Side-chain changes in a minibinder against RsfS

The target is ribosomal silencing factor RsfS from a Deltaproteobacteria bacterium.

Target sequence: MDSRERAFLIGQLAEEKKASKVTVLDLAGLTDIADFFVIADGASERQVRTIAETVELEMKNRGVRPVSVEGMDEGRWVIIDYGDVIAHVFLEPLRELYDLESLWIEAKRYNPEGENKI

Starting binder: DDDDEVVEEYAKALKRIFISFLREMDRLVKSSKDEDLTAEKIQKGWPVIYKYFKEFSKSKDSEDAEENLRELVKEFKEELKEVLEEFEEALQ

Here is the predicted structure of the unmutated complex.
């Protein structure tokens, strides 16, 4: 499974768990820390934790473990680093406040089904 | 191969500093009651991050890559620390 397939799988798992506005960012050529970000939000701290825990569990069942997990206990901003893909699950107001996506305006963006988002 | 390992190790360091900054920023955001200050301080961090990610990409292909990447990672950490310290001071 290459990094692109891993990113879209993570996005699909988040969407299945009712995460909102799931976005796959292609960072190839824009940074050296990862190939993709997957960004999503939940409506509550509990939902954020549930989304992130489900992603981690389902990836583990496929033999993929993260390098690190940050913020899981609080459910404000969970960061799951898979090496080549970094997943960000935000509490919805914090996603808007941080606007992490604006850091890479030129990045190609996709929904979890692979459709290009402008 | 040895050059590829050096670049990879410094990229991991860059990522560690980036993620650490995000965690520390959210800690300060969580404690802040001033929305305008909070938005201002968040927006000071992103240009620093973008600058250093771009500079890393250029420096990894340089003749003295190891030395250049080492200095870049050091400077990145220092500049992000200044962003966090300014935010923390403003909260006092």
């Amino acid at each position: 499974m290459d990094s692109r397939e891993r990113a879209f799988l993570i996005g699909q798992l988040a969407e299945e768990k009712k995460a909102s506005k799931v976005t796959v960012l292609d960072l190839a050529g824009l940074t050296d820390i990862a190939d993709f970000f997957v960004i999503a939000d939940g409506a509550s701290e509990r939902q954020v934790r549930t989304i992130a825990e489900t992603v981690e569990l389902e990836m583990k069942n496929r033999g993929v473990r993260p390098v690190s997990v940050e913020g899981m206990d609080e459910g404000r901003w969970v960061i799951i680093d898979y090496g080549d893909v970094i997943a960000h699950v935000f509490l919805e107001p914090l996603r808007e406040l941080y606007d992490l996506e604006s850091l890479w305006i030129e990045a190609k963006r996709y929904n979890p089904e692979g459709e290009n988002k402008i | 191969d040895d050059d590829d390992e050096v670049v990879e190790e410094y990229a991991k360091a860059l990522k560690r500093i980036f993620i650490s900054f995000l965690r520390e920023m959210d800690r300060l955001v969580k404690s802040s009651k001033d929305e305008d200050l909070t938005a201002e301080k968040i927006q000071k961090g992103w240009p620093v991050i973008y600058k250093y990610f771009k500079e890393f990409s250029k420096s990894k292909d340089s003749e003295d890559a190891e030395e250049n990447l080492r200095e870049l990672v050091k400077e990145f950490k220092e500049e992000l620390k200044e962003v966090l310290e300014e935010f923390e001071e403003a909260l006092q």

Every structure and outcome here is a computed prediction, not a laboratory measurement.

1. With proline in place of binder Leu22 and arginine in place of Trp46, predicted affinity falls sharply. Leu22 lies against target Trp77 and Ile79, while Trp46 meets target Tyr98, Leu100 and Leu103. The variant has no reliable placement, perhaps because proline disrupts the first helix or arginine brings charge to a nonpolar patch. The starting design remains the current lead.

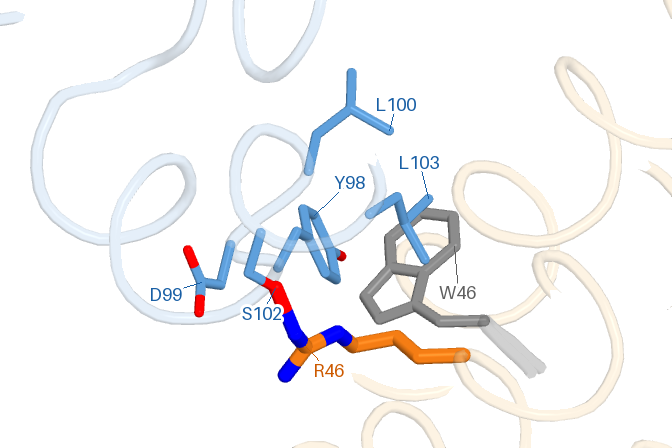
Arginine in place of Trp46 near target Tyr98, Leu100 and Leu103, with the old side chain gray, the new one orange and the target blue. These views use one predicted model apiece and draw its polar contacts as dashes; some don't hold up in repeat predictions, and the text doesn't count them.

2. Against the current lead, the variant with phenylalanine in place of Ile49 and leucine in place of Lys60 loses heavily on predicted affinity. No dependable complex emerges. Leucine cannot keep Lys60's salt bridge to target Asp32, and phenylalanine may crowd target Leu103, which Ile49 only grazes.

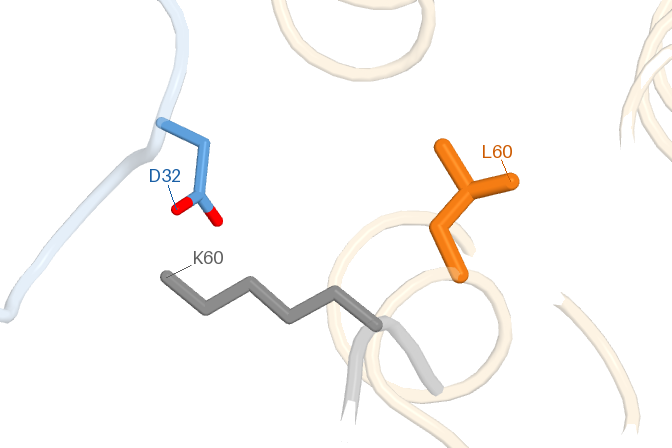
Leucine in place of Lys60 beside target Asp32, overlaid on the earlier pose.

3. Tryptophan in place of Leu22, with methionine in place of Val29, greatly hinders modelled binding. The large ring reaches target Glu70 and Gly71, while Met29 largely gives up valine's contact with target Tyr98. Binder Phe18 also leaves target Ile33 and Phe37, suggesting that added bulk unseats the first helix.

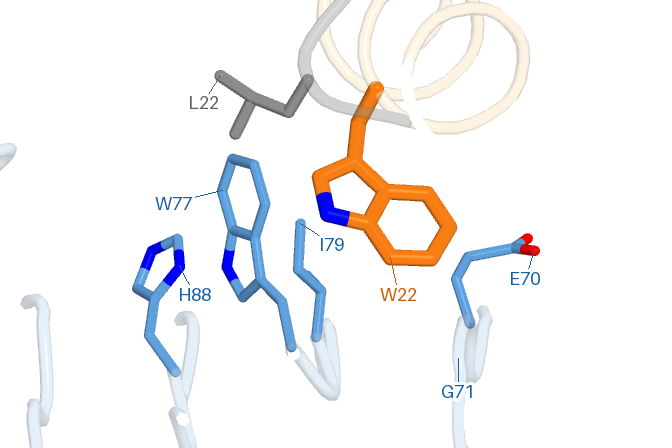
Tryptophan in place of Leu22 among target Glu70, Gly71, Trp77 and Ile79.

4. Tyrosine in place of Ile42 and glutamine in place of Phe53 are predicted to leave the binder about equally potent. Tyr42 still rests on target Leu97 and Tyr98. Gln53 gives up target Ile33 and Trp104 but hydrogen-bonds to Thr31, possibly an even trade. Neither change is kept.

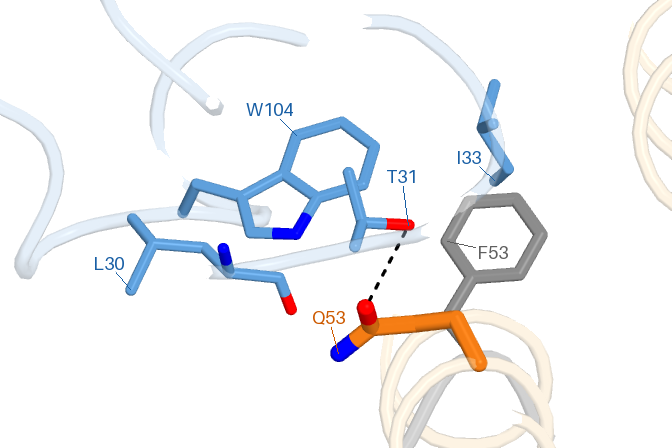
Glutamine in place of Phe53 near target Thr31, Ile33 and Trp104.

5. With tryptophan in place of Met25 and arginine in place of Ile42, computed affinity drops steeply. Trp25 engages target Tyr98 more fully, while Arg42 leaves that ring and hydrogen-bonds to the target backbone at Glu96 and Leu97. These contacts do not clearly explain the loss, though partly burying arginine's charge could be costly.

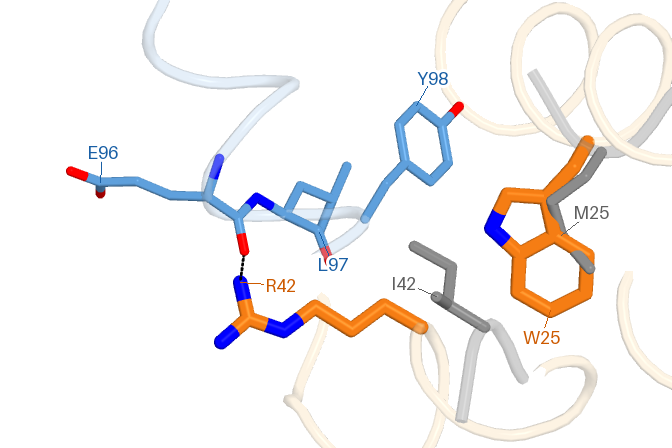
Arginine in place of Ile42 and tryptophan in place of Met25, near target Glu96, Leu97 and Tyr98.

6. The variant with leucine in place of Lys15 and alanine in place of Leu22 loses to the current lead on predicted affinity by a wide margin. Lys15 forms a salt bridge with target Asp81 and hydrogen bonds to the target backbone at Ile33 and Gly83, which leucine's side chain cannot do. Ala22 still meets target Trp77, but the binder shifts, plausibly for want of that polar anchor.

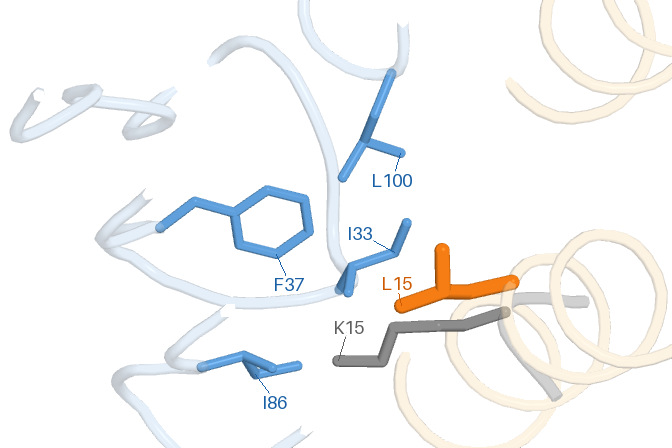
Leucine in place of Lys15 near target Ile33, Phe37 and Ile86, with the old binder overlaid on the new pose.

7. Arginine in place of Lys30, with asparagine in place of Lys60, strongly hinders predicted binding. Both lysines' salt bridges disappear, to target Glu74 and Asp32 respectively. Arg30 also sits close to target Arg76, so repulsion between positive charges may add to the lost attraction.

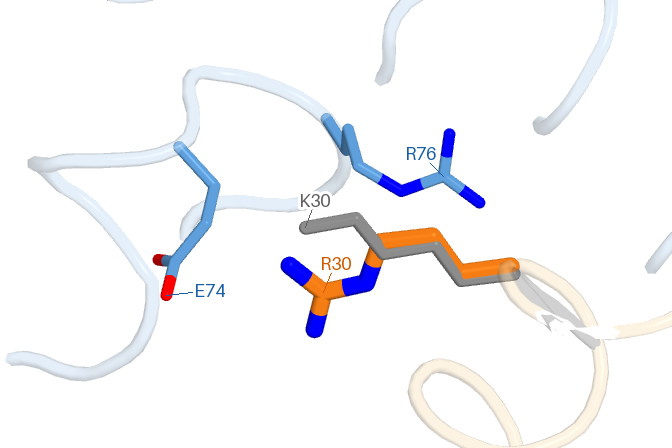
Arginine in place of Lys30 beside target Glu74 and Arg76.

8. Glycine in place of Leu22 and leucine in place of Phe53 are expected to make the binder more potent. Gly22 only brushes target Trp77, and Leu53 retains target Ile33 and Trp104. Smaller residues may let the helices settle better: binder Phe18 now reaches target Leu100, and binder Lys54 pairs with target Glu106. This variant becomes the current lead.

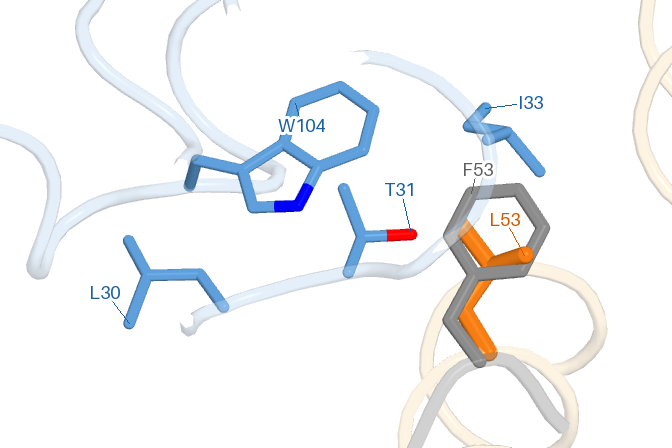
Leucine in place of Phe53 near target Thr31, Ile33 and Trp104.

9. With phenylalanine in place of Lys15 and threonine in place of Val29, predicted affinity goes far down. Phe15 finds target Phe37, His88 and Leu100 but forfeits the salt bridge to Asp81, and Thr29 loses target Tyr98. The binder shifts as in variant 6, again suggesting that nonpolar contact cannot replace lysine's positioning role.

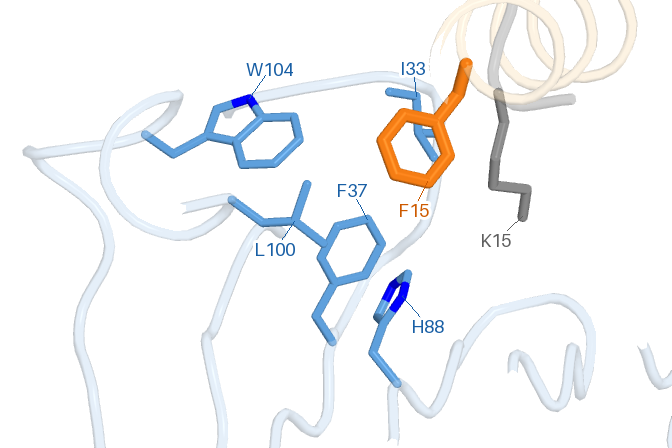
Phenylalanine in place of Lys15 near target Ile33, Phe37, His88 and Leu100, with the old binder overlaid on the new pose.

10. Against the current lead, the variant with arginine in place of Lys54 and tryptophan in place of Phe56 loses badly on computed affinity. Arg54 preserves the salt bridge to target Glu106, and Trp56 adds a hydrogen bond to target Asp32. Binder Phe18 does lose target Ile33, but the local contacts leave so large a decline unexplained.

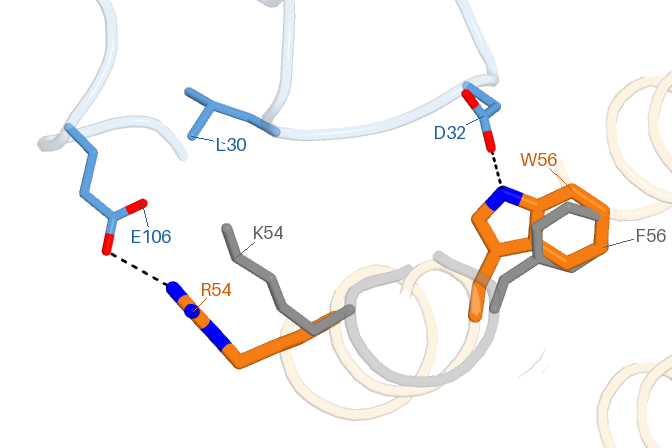
Tryptophan in place of Phe56 and arginine in place of Lys54, with target Leu30, Asp32 and Glu106.

11. Tyrosine in place of both Asp26 and Phe56 severely hinders modelled binding. Asp26 makes a salt bridge to target Arg76 and hydrogen-bonds to target Tyr98, while Phe56 leans on target Asp32. The variant cannot be placed with confidence. Trading a small acid for a bulky ring seems the likelier cause, although neither change is tested alone.

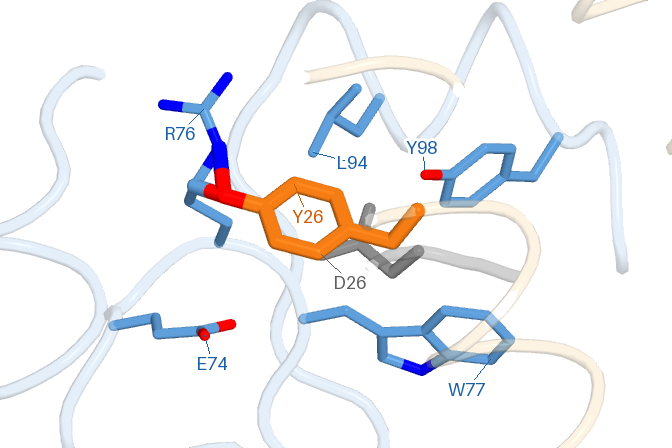
Tyrosine in place of Asp26 near target Glu74, Arg76 and Tyr98.

12. Valine in place of Ile42 and serine in place of Leu53 are predicted to render the binder more potent. Val42 keeps target Leu97 and Tyr98, and neighbouring Gln43 gains contact with both. Ser53 exchanges nonpolar packing for a hydrogen bond to target Thr31. Shorter side chains may again ease the fit, even though binder Lys54 loses its salt bridge. Both changes pass into the current lead.

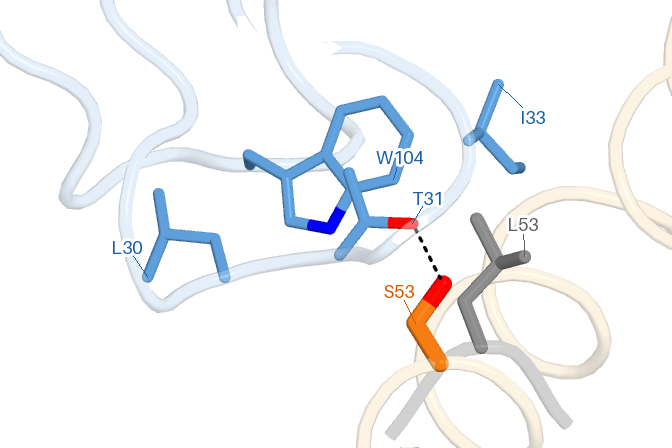
Serine in place of Leu53 near target Thr31, Ile33 and Trp104.

13. With alanine in place of Lys30 and arginine in place of Tyr50, predicted affinity holds roughly steady. Ala30 loses the salt bridge to target Glu74, and Arg50 hydrogen-bonds to the backbone of target Leu103 instead of to Glu106. Lys30 thus appears dispensable, hinting that variant 7 suffers from repulsion or from losing Lys60. The current lead is unchanged.

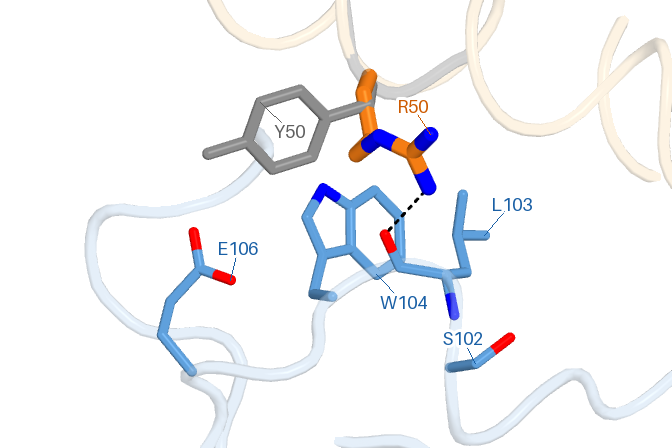
Arginine in place of Tyr50 beside target Leu103, Trp104 and Glu106.

14. The variant with tyrosine in place of Phe18 and alanine in place of Gly22 about ties the current lead on computed affinity. Tyr18 keeps target Ile33 and Phe37, loses Leu100 and hydrogen-bonds to His88. Ala22 fits against target Trp77, which points toward the loss of Lys15 as the trouble in variant 6. Neither change is carried forward.

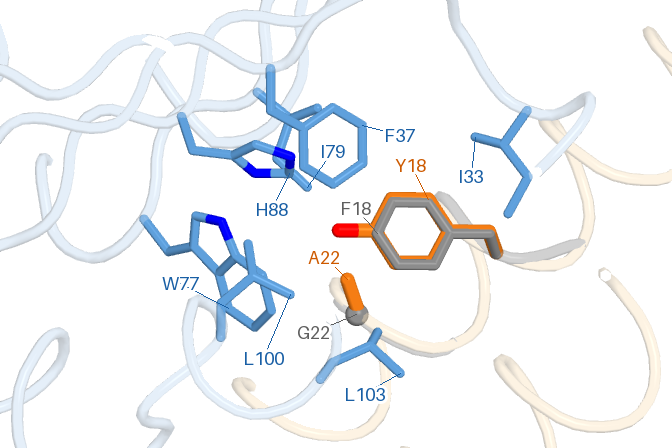
Tyrosine in place of Phe18 and alanine in place of Gly22, near target Ile33, Phe37, Trp77 and His88.

15. Leucine in place of both Glu5 and Ser57 is essentially neutral for predicted binding. Position 5 makes no lasting contact with the target either way. Leu57 reaches target Leu30, while binder Gln43 slips off target Tyr98, so gains and losses may cancel. The current lead stands.

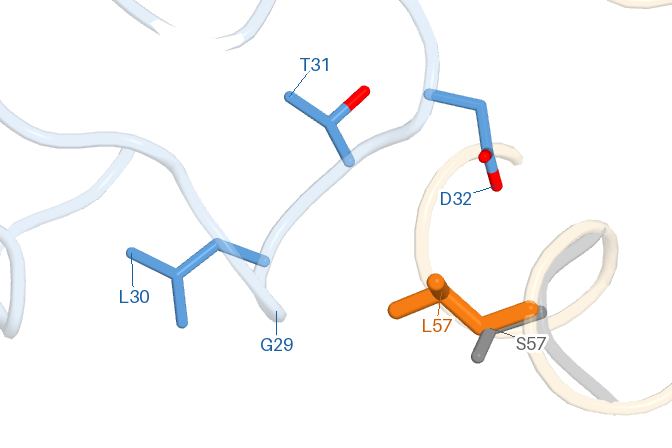
Leucine in place of Ser57 near target Leu30 and Asp32.

16. Glutamate in place of Asp26 and threonine in place of Val29 are expected to leave the binder about as potent as the current lead. Glu26 preserves the salt bridge to target Arg76 and the hydrogen bonding to target Tyr98, which probably explains why it is tolerated. Thr29 trades packing against that tyrosine for a hydrogen bond. These changes are not adopted.

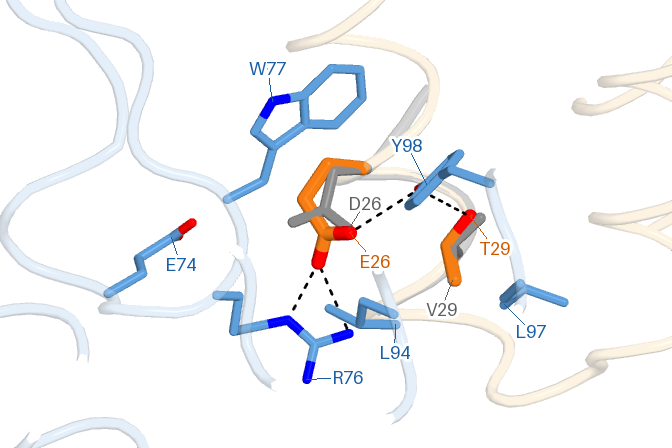
Glutamate in place of Asp26 and threonine in place of Val29, near target Arg76 and Tyr98.

The best design overall is variant 12, which carries Gly22, Val42 and Ser53 and is predicted to bind better than the start: DDDDEVVEEYAKALKRIFISFGREMDRLVKSSKDEDLTAEKVQKGWPVIYKYSKEFSKSKDSEDAEENLRELVKEFKEELKEVLEEFEEALQ

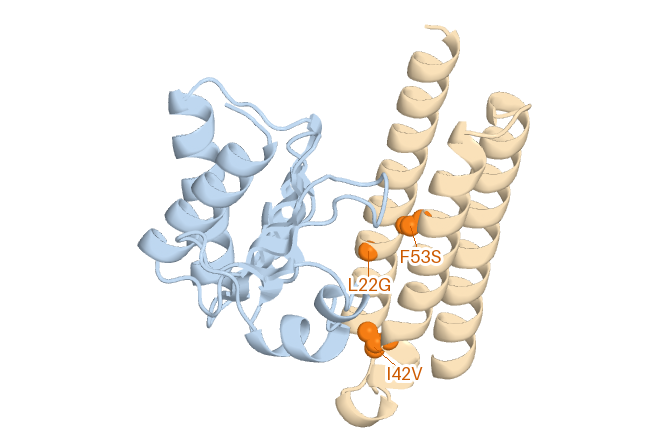
The final complex, with the target pale blue, the binder pale orange and side chains that differ from the start as orange spheres.

The predictions favor a nonpolar centre held between charged anchors. The apparent anchors are lysine at binder position 15 for target Asp81, an acid at 26 for target Arg76 and Tyr98, and lysine at 60 for target Asp32. Between them, an aromatic ring at 18 covers target Ile33 and Phe37, while binder Trp46 and an uncharged residue at 42 surround target Tyr98.

The predicted gains come with smaller residues: glycine at 22, valine at 42 and, at 53, a serine that hydrogen-bonds to target Thr31. The predictions disfavor nonpolar replacements for the anchoring lysines, tyrosine at 26, proline or tryptophan at 22, arginine at 30, 42 or 46, and enlarging Phe56. Because every variant pairs two changes, these preferences for single positions remain inferences.